# Substitutions in a nanobody against a DoxX family protein

The target was a DoxX family protein from Oligoflexus.

Target sequence: MRSKIGWVLSVLPSLLLLFSGFNKIMATEEVLAGLTHFGIDPAHIKGLGVLEIMITLLYLIPRTSFIGAILLTGWMGGAIFTHVRVGDPYFMQVAVAFLIWIGFGLRHYSEVLPLLGMRKPTR

Starting nanobody, numbered sequentially along the chain: QVQLVESGGGLVQAGGSLRLSCAASGNLPSYYIWGWYRQTPGSQRELVATISYYYDYPAGNTNYVDSVKGRFTISGDNAKNTVYLQMSSLKPEDTAVYYCNLLEGNLLDFFFKLYWGQGTQVTVSS

Here is the predicted structure of the unmutated complex.
């Protein structure tokens, strides 16, 4: 039950991140309009798209999921700050950041509880 | 579907003023960005100004290209689903077709769509 819920909560935000990364690689009109709004130089947008996809795949792979979650936290922090800087809403970016960790924690439940001090590790 | 209709263009003497309007029909999303762009023949579309909204309230700041700062003002009327571009101290180099657009969401949102108007001609005579 927890693992199935953990995977649902991981895959749903991952699909959003993969879609967003793909649109950055394609440099769609929508992406370019957004960069203009944020005052961001478009020169690196395709590279950022590749990066977004790569760290999302790391998050989905069980062996690398912890490193992926850390990198996605950094990614979402950047997204949050970009919105704050121009006075835009950022609630969705915060929600995705928390969802990433809830999904990770439910996928790795037995490993996460001791880190939170909620359960002693088994010997 | 959202449809955009610009109005307010025309011929004006240098130093004059015009107000462009862009009205949206249909249901607006909860977060959206209005933009004004302009284009001269043989050139790519150039940003003029943007303004963003969260529901019916301004979400943040306005942005302007440097060449129009202090001369142009973007504003919105949420009751009429309309954005305005007040253009003052007009110069002959401001002559272009002006387009409004509406971006549903923004760069770091995961779902977004861009809508364009048909354009309105602004001509500034010297």

All structures and outcomes here were computed by a predictive model, and none was tested experimentally.

## Phe111 to His

The first variant replaced Phe111 in the nanobody's CDR3, which lay against target Leu16. Compared with the reference (the best design so far, here the starting one), it was a poorer predicted binder. The model could not place it reliably on the target. A smaller, polar ring was probably a poor partner for leucine.

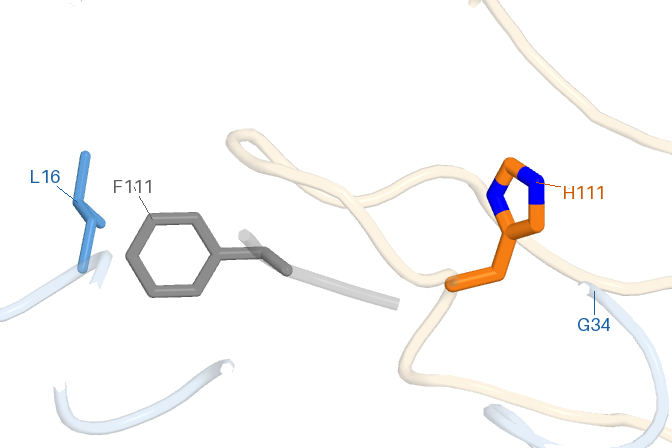
Phe111 to His near target Leu16 and Gly34, with the variant laid onto the earlier pose, the old side chain gray, the new one orange and target residues blue. Throughout, dashed lines are the polar contacts of just the one model drawn; the text goes by what most predictions agree on, which may be fewer bonds.

## Leu108 to Arg

Leu108 in CDR3 hydrogen-bonded to target Gln93 through its backbone. Arginine here was predicted to be harmful, and no dependable pose emerged. The backbone bond needed no particular side chain, so arginine's length or charge was the likelier problem.

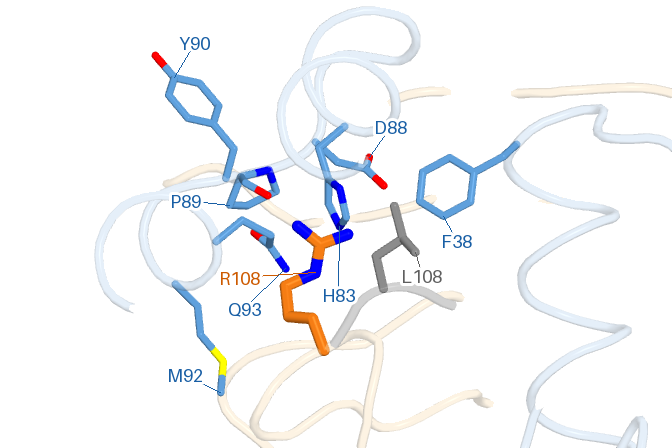
Leu108 to Arg, laid onto the earlier pose, near target Phe38, His83, Asp88, Met92 and Gln93.

## Ser52 to Tyr

Ser52 in CDR2 formed a hydrogen bond with Asp88 in a target loop. Predicted affinity was lower with tyrosine, and the binding geometry became uncertain. Tyrosine kept a hydroxyl but carried it on a large ring, which may not have fitted.

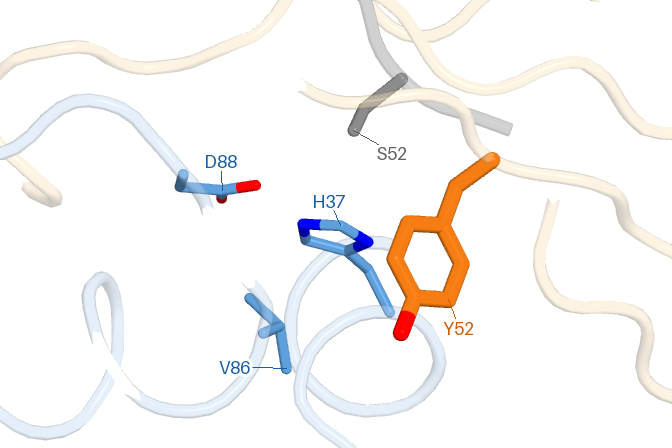
Ser52 to Tyr near target His37, Val86 and Asp88.

## Ser52 to Thr and Leu108 to Gly

This variant changed both Ser52, the partner of target Asp88, and Leu108, whose backbone bonded to target Gln93. The pair was predicted to stabilize the complex, and the variant became the reference.

Thr52 only grazed target His37 and Asp88, and Gly108 sat lightly against target Met92 and Gln93. Elsewhere, nanobody Gly60 gained a backbone-to-backbone hydrogen bond with target Gly87. Removing the leucine side chain may have let the loops settle differently, but neither substitution could be credited alone.

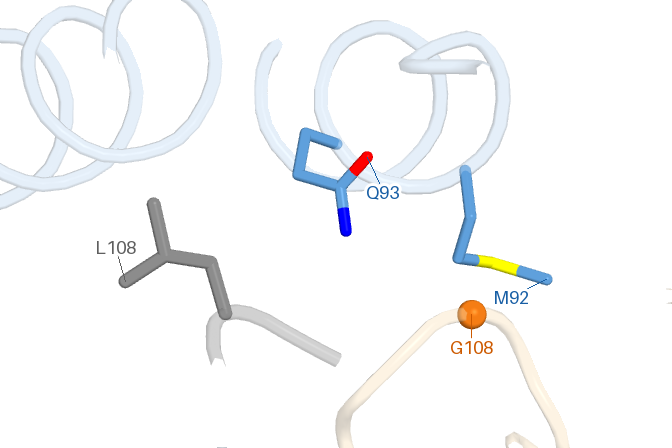
Leu108 to Gly near target Met92 and Gln93, with the old binder laid onto the new pose.

## Tyr31 to Glu and Phe112 to Trp

Tyr31 in CDR1 hydrogen-bonded to target Asp88 and rested on Pro89, while Phe112 in CDR3 covered target Glu30 and Gly34. With glutamate and tryptophan in their places, predicted affinity decreased.

Trp112 additionally reached target Phe38, but Glu31 put a negative charge beside target Asp88, as did nanobody Asp109, which lost its bond to target Gln93. The backbone bonds from nanobody Gly60 and Asn61 to target Gly87 and Val86 also disappeared. Charge repulsion was a plausible cause, although the tryptophan may have contributed.

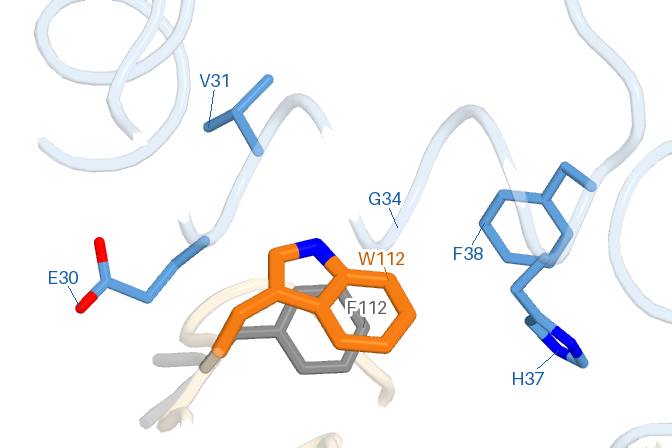
Phe112 to Trp near target Glu30, Val31, Gly34, His37 and Phe38.

## Phe110 to Tyr

Phe110 in CDR3 occupied a hydrophobic patch formed by target Leu16, Leu17, Met92 and Val96. Adding a hydroxyl was predicted to destabilize the complex.

Tyr110 kept most of those neighbors but traded Leu17 for Ser20. Nanobody Thr52 gained a hydrogen bond to target His37, while nanobody Asn61 lost its backbone bond to target Val86. The greasy patch probably offered too little to repay burying a polar group.

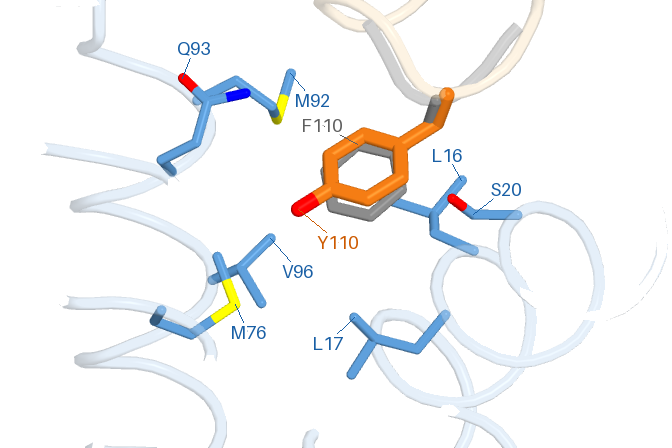
Phe110 to Tyr near target Leu16, Leu17, Ser20, Met92 and Val96.

## Tyr31 to Phe

This substitution removed the hydroxyl from Tyr31, which bonded to target Asp88 and lay against Pro89. The result was a poorer predicted binder.

Phe31 still touched Asp88, but without the hydrogen bond or the Pro89 contact. Nanobody Gly60 and Asn61 again lost their backbone bonds, and nanobody Asp109 gave up target Gln93 and lay near target Asp88. Together with the glutamate variant, this suggested that position 31 needed a neutral hydrogen-bond donor.

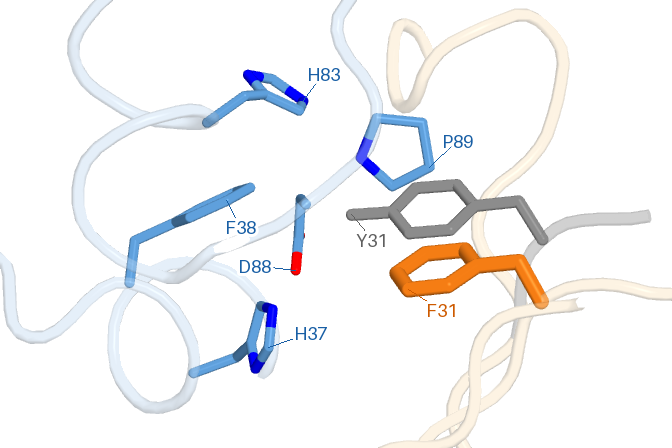
Tyr31 to Phe near target His37, Phe38, His83, Asp88 and Pro89.

## Leu103 to Phe and Leu114 to Ser

Both CDR3 leucines leaned on one target helix, Leu103 at Ala33 and Leu114 at Glu29, Glu30 and Ala33. Exchanging them for phenylalanine and serine made predicted affinity much lower, and the model found no convincing pose. The ring may have crowded the helix, or serine may have left it uncovered; this variant could not separate the two.

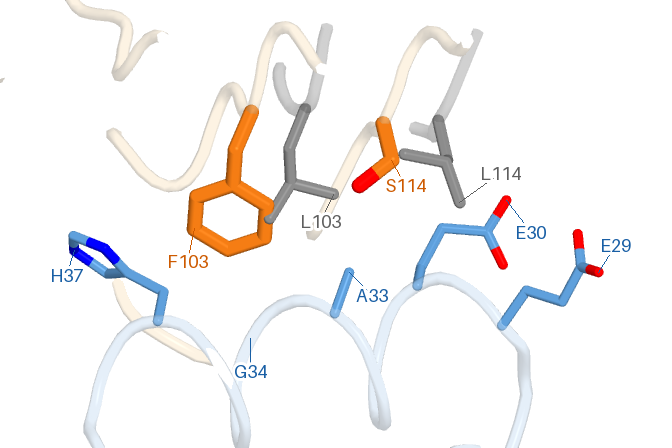
Leu103 to Phe and Leu114 to Ser near target Glu29, Glu30, Ala33, Gly34 and His37.

## Asp109 to His

Asp109 in CDR3 lay against target His83 and hydrogen-bonded to both His83 and Gln93. Histidine was predicted to be harmful.

His109 kept the His83 bond and touched target Asp88, but no longer bonded to Gln93. Nanobody Gly108 gained a backbone bond to that glutamine, while nanobody Gly60 and Asn61 lost theirs to the target loop. The ring may have been too bulky for the site.

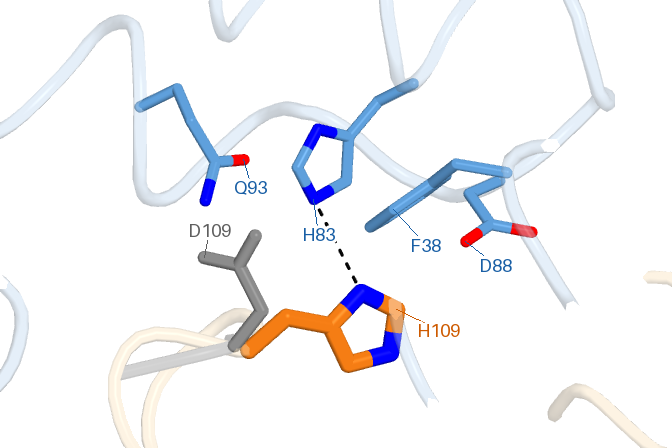
Asp109 to His near target Phe38, His83, Asp88 and Gln93.

## Asp109 to Ser

The same aspartate, bonded to target His83 and Gln93, was next changed to serine. Predicted affinity increased, and this variant became the reference, carrying Thr52, Gly108 and Ser109.

Ser109 kept both hydrogen bonds, so they evidently did not require a charge. A small neutral side chain probably avoided repulsion from target Asp88 without adding histidine's bulk.

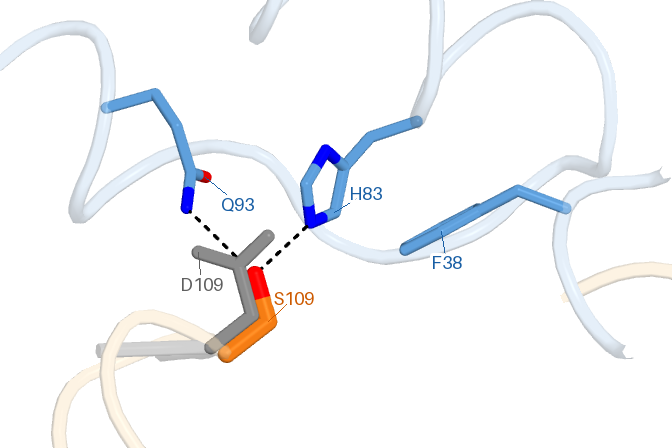
Asp109 to Ser near target Phe38, His83 and Gln93.

## Pro29 to Leu

Pro29 in CDR1 had no consistent contact with the target. Leucine here was predicted to destabilize the complex.

Leu29 made no lasting contact either, yet nanobody Tyr31 came off target Pro89, and the backbone bonds of nanobody Gly60 and Asn61 were lost. Proline may have held CDR1 in a shape that positioned Tyr31.

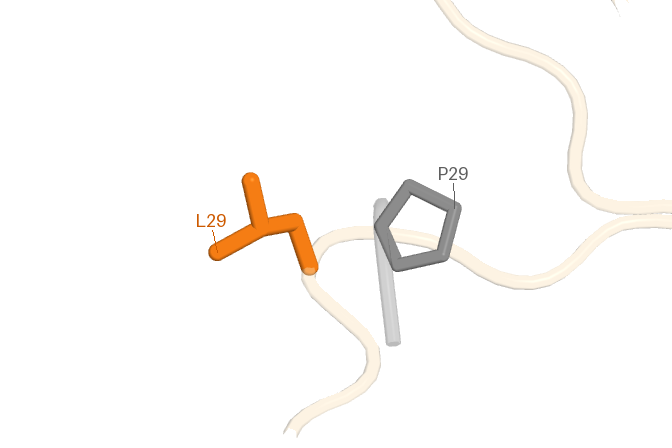
Pro29 to Leu, with no target residue close enough to be drawn.

## Thr52 to Arg and Leu103 to Lys

Thr52 brushed target His37 and Asp88, and Leu103 rested on target Ala33. With arginine and lysine at these positions, predicted affinity fell sharply and the docking became unreliable. Acidic target residues lay near both sites, but any attraction was apparently outweighed, perhaps by crowding at 52 or lost hydrophobic packing at 103.

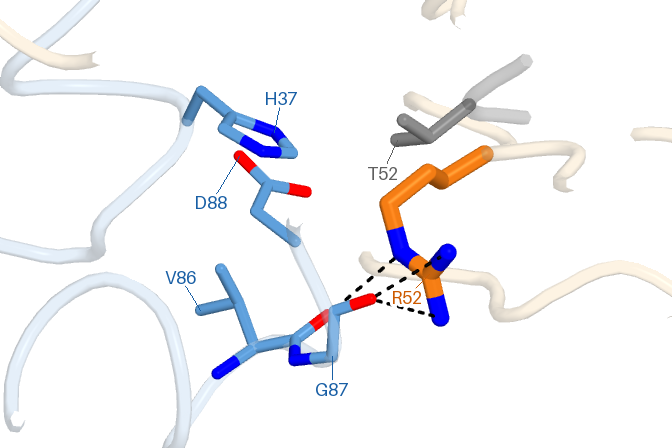
Thr52 to Arg near target His37, Val86, Gly87 and Asp88.

## Ala59 to Val and Ser109 to Gln

Ala59 in CDR2 just reached target Gly87, while Ser109 bonded to target His83 and Gln93. The valine and glutamine variant was a poorer predicted binder.

Val59 made only glancing contact with target Gly87, Asp88 and Pro89, and Gln109 formed neither of serine's bonds. Nanobody Tyr31 gained a bond to target His37, but nanobody Leu107 and Phe110 came away from target Met92. Glutamine was probably too long, consistent with the histidine result, though valine's share remained unknown.

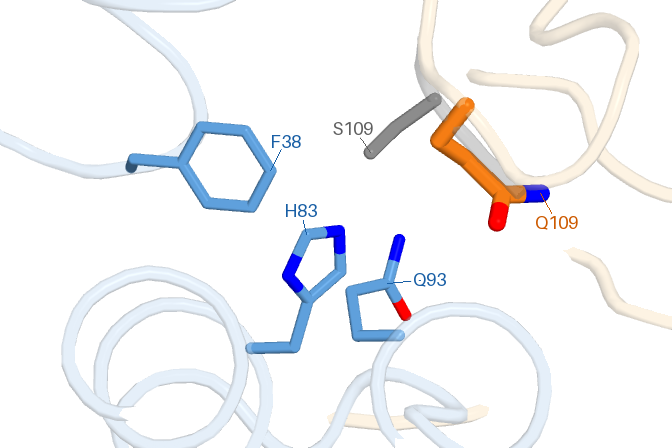
Ser109 to Gln near target Phe38, His83 and Gln93.

## Gly108 to Arg and Leu114 to Lys

Gly108 lightly touched target Met92 and Gln93, and Leu114 covered target Glu29, Glu30 and Ala33. Introducing arginine and lysine was predicted to be very harmful, leaving no trustworthy pose.

Arginine at 108 had already fared poorly alone in the starting design, so it was a likely contributor. Lysine might have paired with the glutamates, but any such benefit did not rescue the variant.

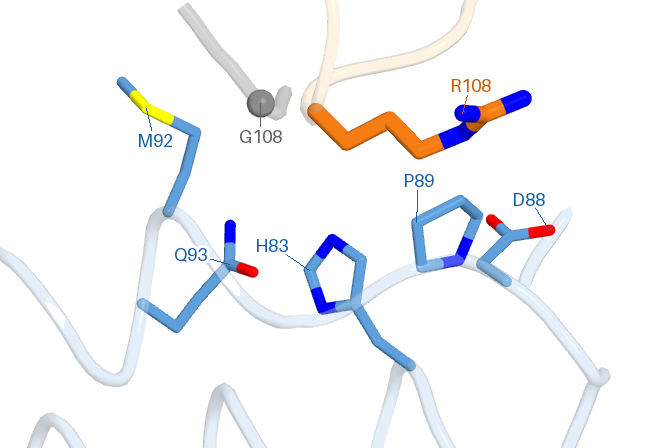
Gly108 to Arg near target His83, Asp88, Pro89, Met92 and Gln93.

## Gly105 to Pro

Gly105 in CDR3 had no consistent contact with the target. Predicted affinity was higher with proline, and the variant became the reference.

Pro105 also stayed off the target, but the interface shifted. Nanobody Tyr54 gained a hydrogen bond to the backbone of target Gly87, and the backbone of nanobody Phe110 bonded to target Ser20. Nanobody Ser109 lost its bond to target Gln93. The backbone-to-backbone bonds of nanobody Gly60 and Asn61 also went, so they were not indispensable. Proline may have stiffened CDR3 in a favorable shape, though the contacts alone did not explain the gain.

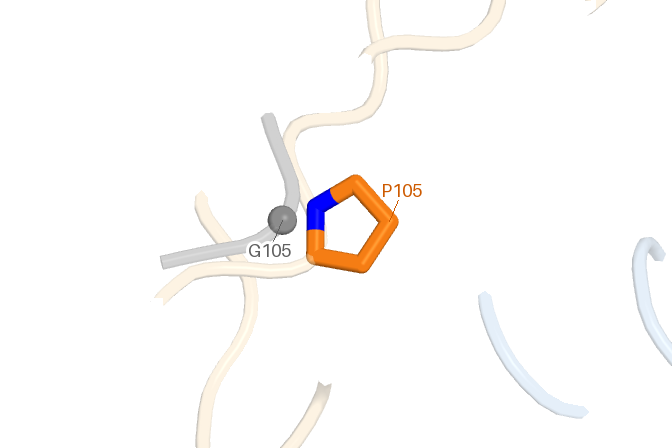
Gly105 to Pro, with no target residue near enough to be drawn.

## Leu28 to Ile and Phe112 to Tyr

Leu28 in CDR1 had no steady partner on the target, whereas Phe112 lay across target Glu30, Gly34 and Phe38. Isoleucine and tyrosine together were predicted to destabilize the complex.

Ile28 remained out of contact, and Tyr112 exchanged target Phe38 for Val31. Nanobody Ser109 also left Phe38, and nanobody Tyr54 and Asn61 lost their bonds to the backbone of target Gly87 and Val86. The added hydroxyl may have displaced the ring, but an effect of isoleucine on CDR1 could not be excluded.

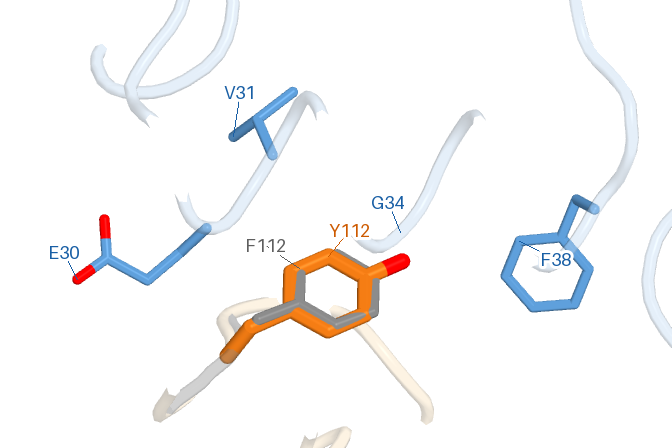
Phe112 to Tyr near target Glu30, Val31, Gly34 and Phe38.

## Leu103 to Asn

Leu103, resting on target Ala33, was changed to the similarly sized but polar asparagine. This variant was a far poorer predicted binder, with no well-defined pose. Because the substitution stood alone, it pointed to a need for hydrophobic packing here. The paired phenylalanine and lysine variants were consistent with a preference for a moderately sized aliphatic side chain.

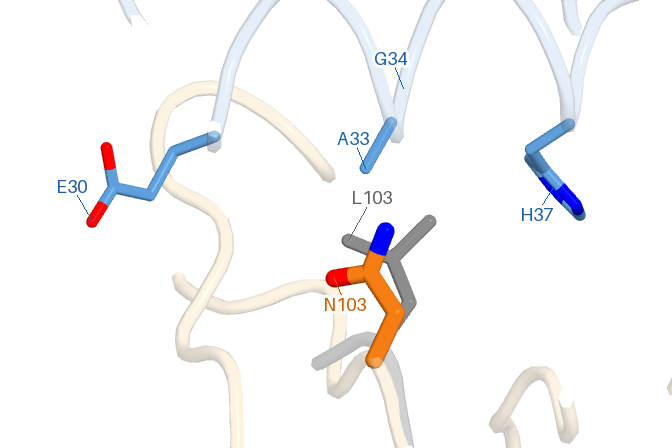
Leu103 to Asn near target Glu30, Ala33, Gly34 and His37.

## The final design and what the target favored

The best design combined Ser52 to Thr, Gly105 to Pro, Leu108 to Gly and Asp109 to Ser. Its predicted affinity was much higher than that of the starting nanobody, and its interface was modelled with confidence.

Final sequence: QVQLVESGGGLVQAGGSLRLSCAASGNLPSYYIWGWYRQTPGSQRELVATITYYYDYPAGNTNYVDSVKGRFTISGDNAKNTVYLQMSSLKPEDTAVYYCNLLEPNLGSFFFKLYWGQGTQVTVSS

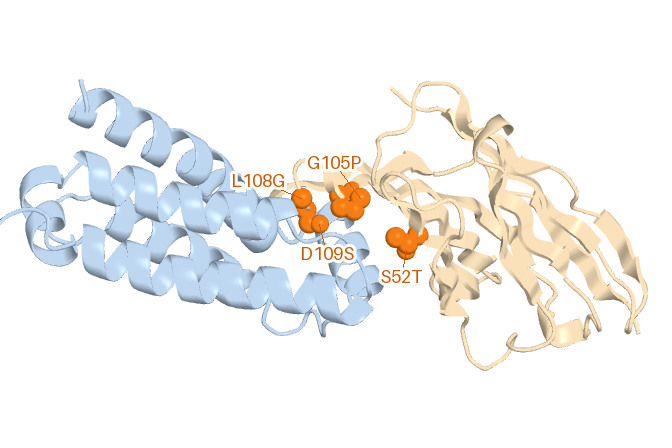
The whole final complex, with the target pale blue, the binder pale orange and side chains that differ from the start as orange spheres.

The predictions favored nonpolar CDR3 side chains against the target's helices. Nanobody Phe110 filled the patch of target Leu16, Leu17, Met76, Met92 and Val96, with nanobody Phe111 on target Phe19 and nanobody Leu103 on target Ala33. Each of these positions did worse with a more polar residue. Nanobody Phe112 and Leu114 covered the target helix around Glu30 and also seemed worth keeping, although they were changed only in pairs. Framework Trp116, never varied, bonded to target Glu29.

Around the target's Val86 to Pro89 loop, the predictions favored neutral hydrogen bonding. Nanobody Tyr31 bonded to Asp88, while nanobody Tyr54 and Asn61 engaged the loop's backbone. Small residues suited nanobody positions 52, 108 and 109: threonine against target His37, glycine bonding through its backbone to target Gln93, and serine bonding to target His83. Prolines at nanobody positions 29 and 105 were favored despite making no steady contact, probably for loop shape.

The predictions argued against bulk at 52 and 109, arginine at 108, negative charge near target Asp88, and polar groups on the hydrophobic contacts. No variant that added arginine or lysine improved predicted binding, even beside acidic target residues.